# Minibinder substitutions against a Butyrivibrio GNAT acetyltransferase domain

The target was an acetyltransferase (GNAT) domain-containing protein from Butyrivibrio.

Target sequence: MELTIRKGYASDWDDAMELAWRTFEMFNAADYSSEGEENFRKFLFGPELYQQYAIGNYELITAFDQSSMVGMLLLRENRHISLLFVDGDLHGKGIGHKLIECASKYVRKKGRRFKMSVNASRFAVPFYKHEGFKEAKIEQFEDGIRYLPMELKL

Starting minibinder: MSLTDEELLRRATRFVRDIIRAHANNPNFEVVDVEIVFEDDDGGVRSATVFLFFELDGRLIIESRTIRRR

Co-folded model of the target and the binder:
Amino acid sequence: MELTIRKGYASDWDDAMELAWRTFEMFNAADYSSEGEENFRKFLFGPELYQQYAIGNYELITAFDQSSMVGMLLLRENRHISLLFVDGDLHGKGIGHKLIECASKYVRKKGRRFKMSVNASRFAVPFYKHEGFKEAKIEQFEDGIRYLPMELKL
Amino acid sequence: MSLTDEELLRRATRFVRDIIRAHANNPNFEVVDVEIVFEDDDGGVRSATVFLFFELDGRLIIESRTIRRR
């Protein structure tokens, strides 16, 4: 597989959100209530997130196997990973690593940032630790969502 | 540089060239930087990852490809 990663265009947005949703349902939904699932779906497909992307507050980075999108990363304010999803059939092939690598280089080139952050689910903590992220705070619980704030020094 | 790395470099160069050619008629296209990283992937297969940074219509864009030994 020759993986291509590029900045996503507005025309990639729907495909990226659909990938995120399918992947969430496959691996995360069993741990969430029906309300939690619906809230995440509204976040992905509601107008507010796209509006913030359209005015430049988010950057979309997309991964492709040829013409098929296989991963996505949504970066907020050139600093914070808001979303990172990889097609479930392709886990363990280093796509997540390559998305983070690409995001890191972009962040440094665009704004001379020295850190990236993420609010990691318990499921994702081992992945982010393997990628070099370190705990920034203790585990948080906000609005029914449990997460561990983590940071990667660039 | 090994013969494998030379082949990967040639393929990485072709990736960059193809992108430049795709924008040949756009006066607002400008290459900013190219970075190439050679590594063995999780299966021990040699690969090169090329990162192309360019401006298009005043926006910084990154495109990257990981090219594996055949």

All structures and effects on binding described here came from a computer model, and none was measured.

## The second strand and a nearby loop

The first variant, F51T/R68K, was far less likely to bind than the starting design, by the model. The binder's Phe51, in its second strand, had rested against Glu101 and Lys105 of a target helix, while its Arg68 only grazed the target's Met1 and Glu2. The variant could not be placed reliably. Losing the broad ring seemed the likelier cause, though the substitutions were not separated.

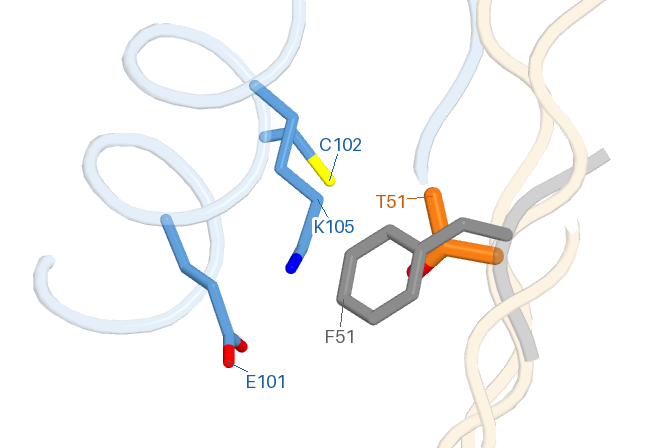
F51T beside the target's Glu101, Cys102 and Lys105, with the old side chain gray, the new one orange and target residues blue. These views use one predicted model apiece and draw its polar contacts as dashes; the text goes by what most predictions agree on, which may be fewer bonds.

F51I/F53E sharply reduced predicted binding. The binder's Phe53 had continued the aromatic patch begun by Phe51, lying along the target's Lys105 and Lys109. Lysine has a long hydrocarbon stem that a ring can cover, and the smaller isoleucine and charged glutamate probably replaced that cover poorly. No dependable complex emerged.

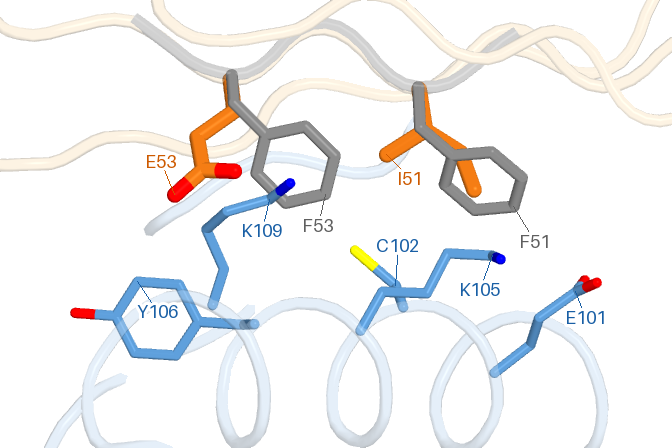
F51I/F53E laid onto the parent's pose, near the target's Glu101, Lys105, Tyr106 and Lys109.

D42N left predicted binding essentially unchanged. The binder's Asp42 sat in a loop that just brushed the target's Gly92, and asparagine brushed Gly94 as well. The charge apparently mattered little at this fringe, and the starting design remained the parent.

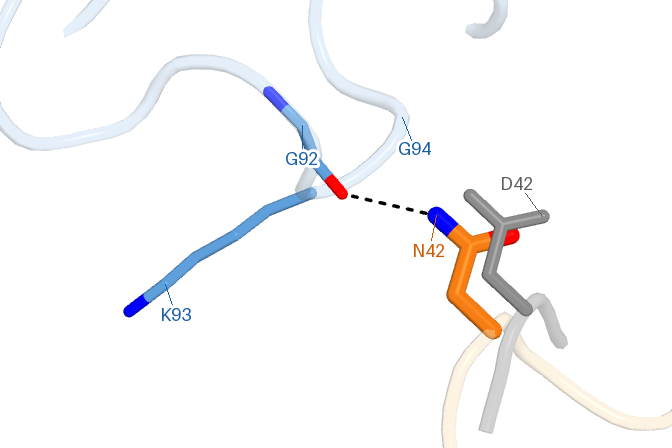
D42N near the target's Gly92, Lys93 and Gly94.

## The strand pairing and the helix face

With I62E/R65V, computed binding went down steeply. The binder's third strand ran alongside the target's N-terminal strand, where Ile62 made a backbone hydrogen bond with the target's Lys7 and nestled against its Cys102 and Tyr106. The binder's Arg65 had hydrogen-bonded to the target's Thr4. Putting a carboxylate in a nonpolar spot and removing that donor could each have contributed, and the model found no convincing arrangement.

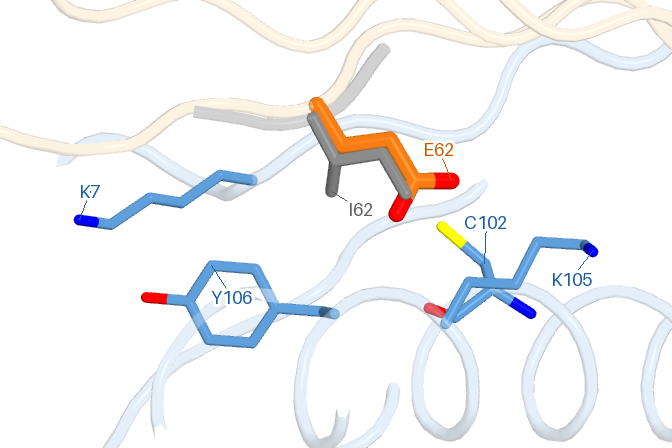
I62E laid onto the parent's pose, among the target's Lys7, Cys102, Lys105 and Tyr106.

D33G/R65A was predicted to be very damaging. It removed the salt bridge from the binder's first-strand Asp33 to the target's Lys109, along with the Arg65 side chain that had reached the target's Thr4. Glycine also tends to loosen a strand. The docking became uncertain, and either substitution could have been responsible.

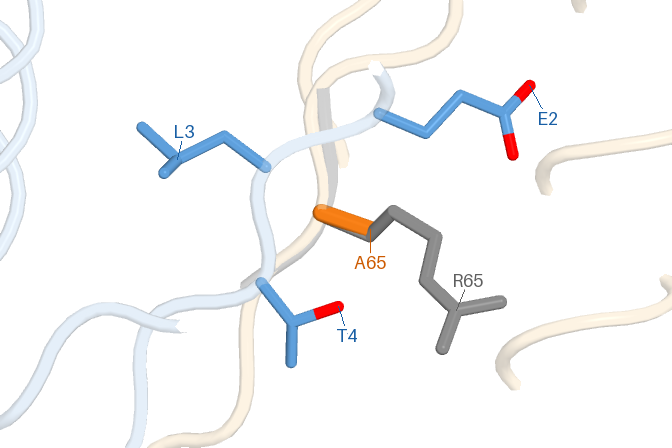
R65A laid onto the parent's pose, opposite the target's Glu2, Leu3 and Thr4.

F51P made the binder much less likely to bind, by the model, and left it without a clear position on the target. Proline gave up the ring's contact with the target's Glu101 and Lys105, and it lacks the backbone NH used in sheet formation. This isolated position 51 as sensitive, although damage to the fold could not be distinguished from lost contact.

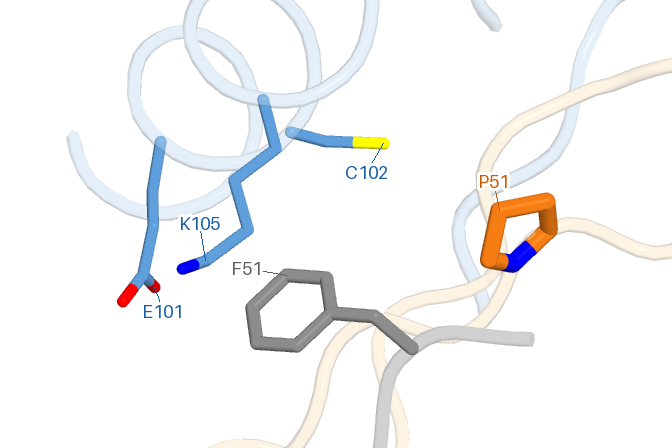
F51P laid onto the parent's pose, facing the target's Glu101, Cys102 and Lys105.

For L60K, predicted binding was greatly reduced. The binder's Leu60, in the third strand, had fitted against the target's Tyr106, Lys109 and Lys110. The variant had no trustworthy pose, plausibly because it traded a nonpolar side chain for a positive charge among lysines.

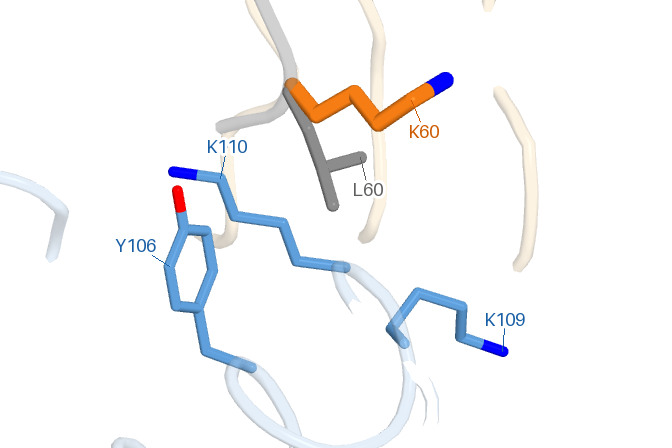
L60K laid onto the parent's pose, beside the target's Tyr106, Lys109 and Lys110.

I61V/T66V was predicted to be advantageous, and it became the new parent. The binder's Val61 touched the target's Lys7 as isoleucine had. Val66 kept threonine's backbone hydrogen bond with the target's Leu3 and added side-chain contact with Leu3 and Lys98. Backbone hydrogen bonds also appeared from the binder's Leu60 to the target's Lys7 and from its Arg68 to the target's Glu2. Swapping a hydroxyl for a methyl at position 66 plausibly suited the nonpolar surroundings, but neither substitution was tested alone.

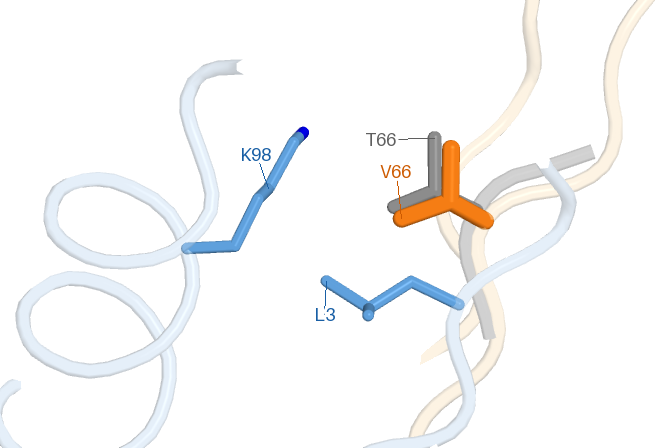
T66V beside the target's Leu3 and Lys98.

S64A sent computed binding far below that of the new parent. The binder's Ser64 had touched the target's Ile5 and paired with it through the backbone. Alanine can make the same backbone bond, so the contacts did not explain why the pose became unreliable.

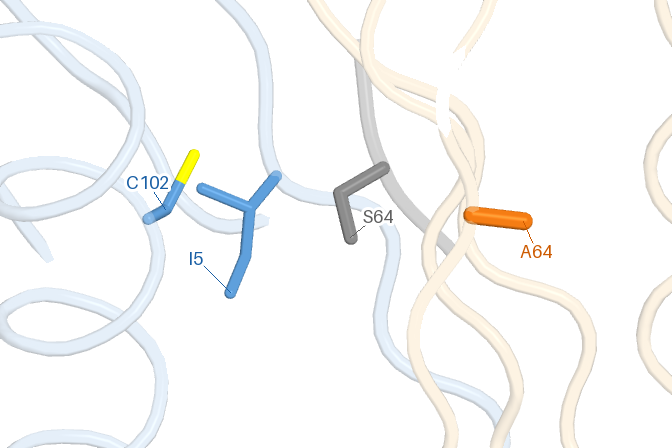
S64A laid onto the parent's pose, near the target's Ile5 and Cys102.

Predicted binding was heavily reduced by E35L. The binder's Glu35, in the first strand, had formed salt bridges with the target's Lys105 and Lys109. Leucine could not balance those charges, which probably accounted for the model's failure to settle on a complex.

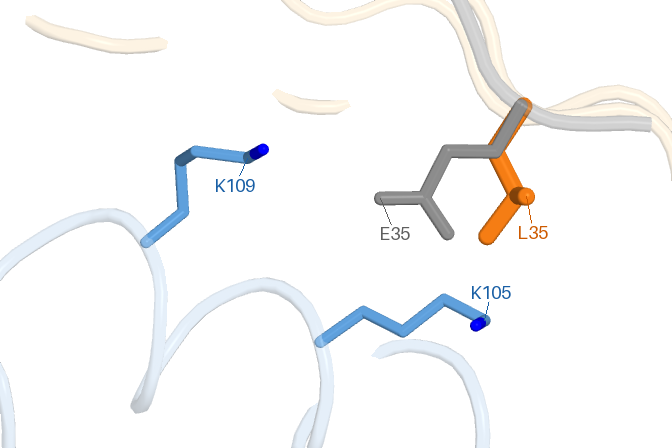
E35L laid onto the parent's pose, opposite the target's Lys105 and Lys109.

## The third strand and its neighbors

A24R/R68S was predicted to be tolerated, with no real gain, so the parent stayed. The binder's loop position 24 made no consistent target contact with either side chain. Ser68 gave up arginine's contact with the target's Met1 and the backbone hydrogen bond to Glu2, while the binder's Arg65 came to rest against Glu2. The contacts at position 68 therefore looked dispensable.

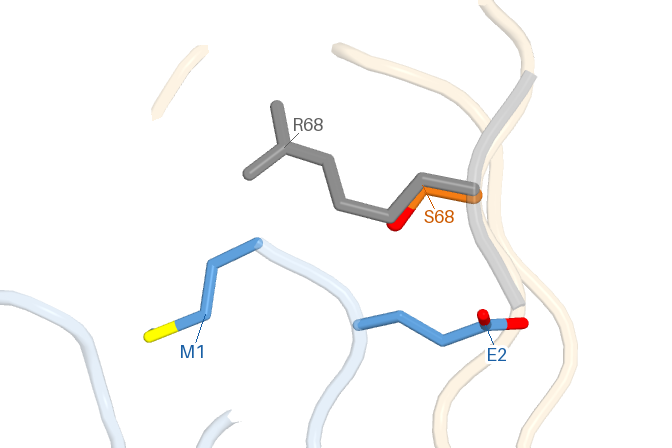
R68S near the target's Met1 and Glu2.

The S64T/R65W variant was far less likely to bind, by the model, and its placement was doubtful. Threonine added a branch where the binder's Ser64 had met the target's Ile5, and tryptophan replaced the flexible arginine that had bonded to the target's Thr4. Taken with S64A, this hinted at a preference for serine itself, though the bulky tryptophan could also have caused the loss.

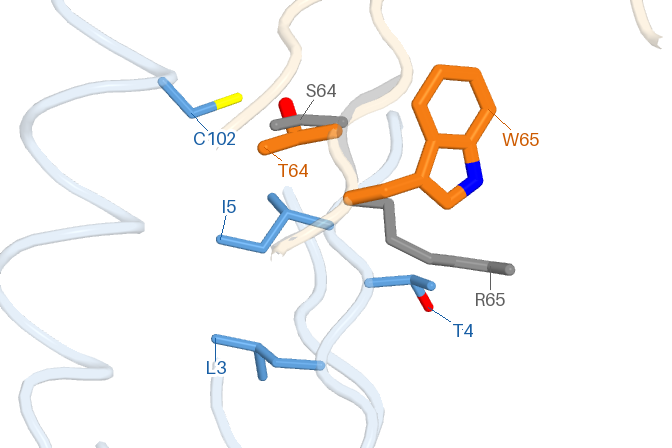
S64T/R65W alongside the target's Leu3, Thr4, Ile5 and Cys102.

After I67S, computed binding dropped markedly and no credible pose remained. The binder's Ile67 had only skimmed the target's Glu2, too little to explain the result. Isoleucine favors strands more than serine does, so it may have been supporting the binder's own structure.

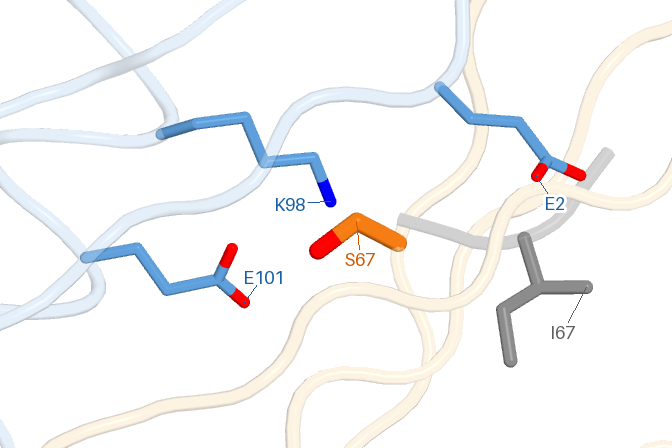
I67S laid onto the parent's pose, with the target's Glu2, Lys98 and Glu101.

D33Q/I62M was predicted to be highly damaging. Glutamine removed the charge with which the binder's Asp33 had paired with the target's Lys109. Methionine kept position 62 nonpolar, but offered the target's Cys102 and Tyr106 a flexible, unbranched chain. With no well-defined complex, the effects of charge and shape could not be told apart.

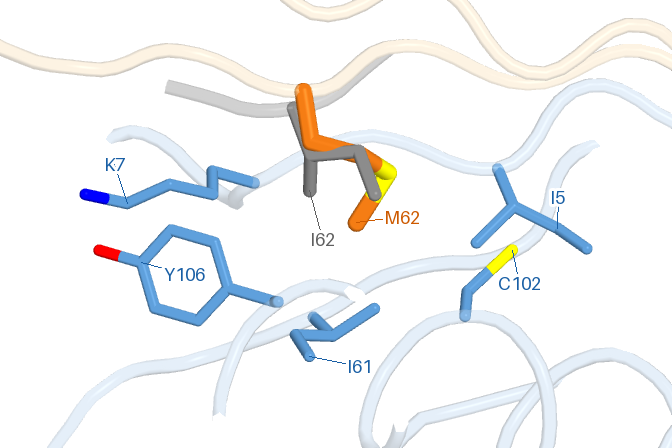
I62M among the target's Ile5, Lys7, Ile61, Cys102 and Tyr106.

D33E/L60V also reduced predicted binding by a wide margin, and the pose was uncertain. Glutamate kept the charge facing the target's Lys109 but lengthened the side chain, while valine shortened the one that had reached the target's Tyr106, Lys109 and Lys110. Both substitutions preserved the chemistry, which suggested that reach mattered at one or both positions.

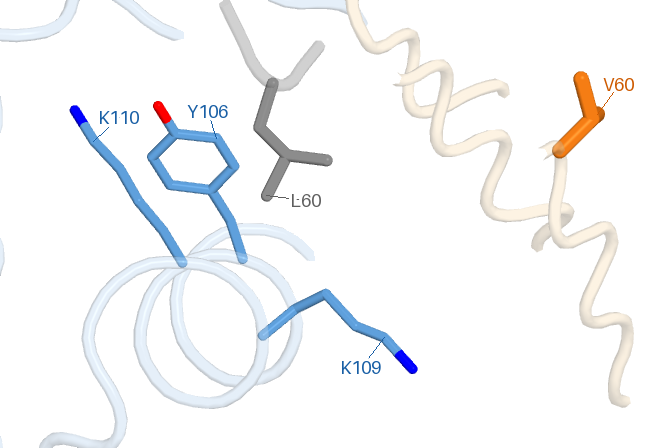
L60V laid onto the parent's pose, beside the target's Tyr106, Lys109 and Lys110.

Computed binding went down a long way with I62T/R68Y. Here the model still produced a pose: the binder's Thr62 kept the backbone bond with the target's Lys7 and the contact with Tyr106, but no longer reached Cys102. Tyr68 touched the target's Met1 and lost the backbone bond to Glu2.

Elsewhere, the binder's Arg11 lost its salt bridge to the target's Glu2, and its Val61 left Lys7. New contacts from the binder's Asp33 and Glu35 to the target's Lys109 and Lys105, respectively, did not compensate. Since position 68 had accepted serine, the smaller, more polar Thr62 was the stronger suspect.

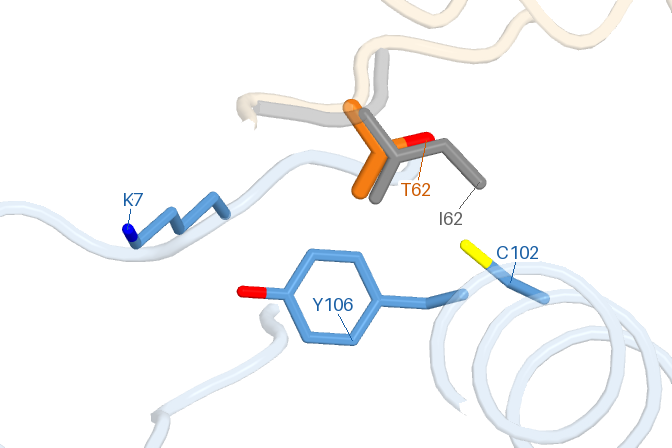
I62T next to the target's Lys7, Cys102 and Tyr106.

F53Y/V66A left the binder much less likely to bind, by the model. Tyrosine added a hydroxyl to the ring that had lain along the target's Lys105 and Lys109, and alanine removed the methyl groups that had met the target's Leu3 and Lys98. The variant did not dock convincingly. This fitted a need for nonpolar bulk at position 66, without clearing the tyrosine.

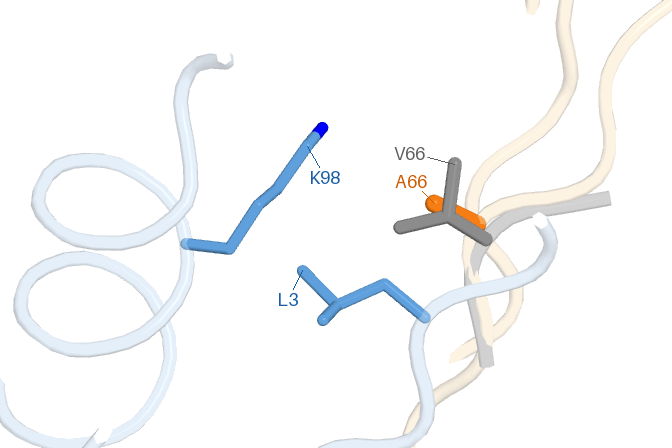
V66A near the target's Leu3 and Lys98.

V61E greatly improved predicted binding and was carried forward. The binder's Glu61 lay against the target's Lys7, as valine had. A negative charge beside that lysine plausibly helped, although the model showed no salt bridge between them. Farther along the strand, the binder's Arg65 gained close contact and a salt bridge with the target's Glu2, while Arg11 lost its bridge and Arg68 its backbone bond to that residue. The substitution stood alone, so the gain was its own, but the contacts only partly explained the size.

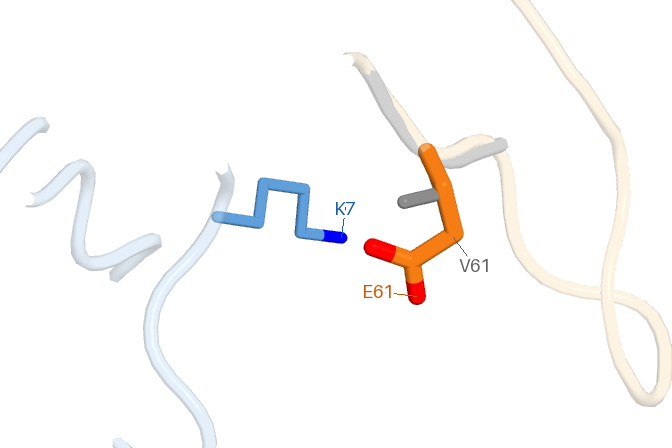
V61E beside the target's Lys7.

## The whole interface

The best design overall carried I61E/T66V. It was far more likely to bind than the starting design, by the model, and its interface was predicted with confidence.

Final sequence: MSLTDEELLRRATRFVRDIIRAHANNPNFEVVDVEIVFEDDDGGVRSATVFLFFELDGRLEIESRVIRRR

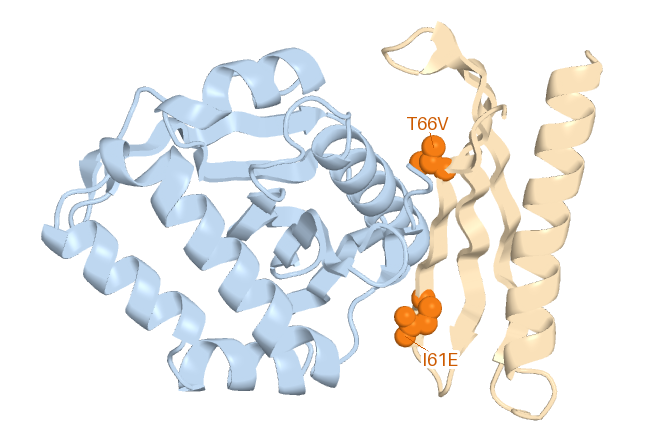
The final complex, with the target pale blue, the binder pale orange and the side chains that differ from the start as orange spheres.

The predictions favored a binder strand that paired its backbone with the target's Leu3, Ile5 and Lys7, through binder positions 66, 64 and 62. Along that strand they favored leucine at 60 against the target's Tyr106, isoleucine at 62 against Cys102 and Tyr106, and valine at 66 against Leu3 and Lys98. Glutamate suited position 61 beside the target's Lys7, and arginine at 65 reached its Glu2 and Thr4. The evidence for binder positions 62, 65 and 66 came only from paired substitutions. The binder's Ser64 and Ile67 were worth keeping, for reasons the contacts left unclear.

Over the target's lysine-rich helix, the predictions favored aromatic cover from the binder's Phe51 and Phe53, bordered by acids: Asp33 and Glu35 toward the target's Lys105 and Lys109, and Glu39 toward Lys98. Of those acids, only Glu35 was tested alone, and Glu39 was never varied.

The changes to avoid, by the model, were a positive charge at binder position 60, loss of the acid at 35, proline at 51, and probably smaller or more polar side chains at the nonpolar contacts. Binder positions 24, 42 and 68 showed the most room for change.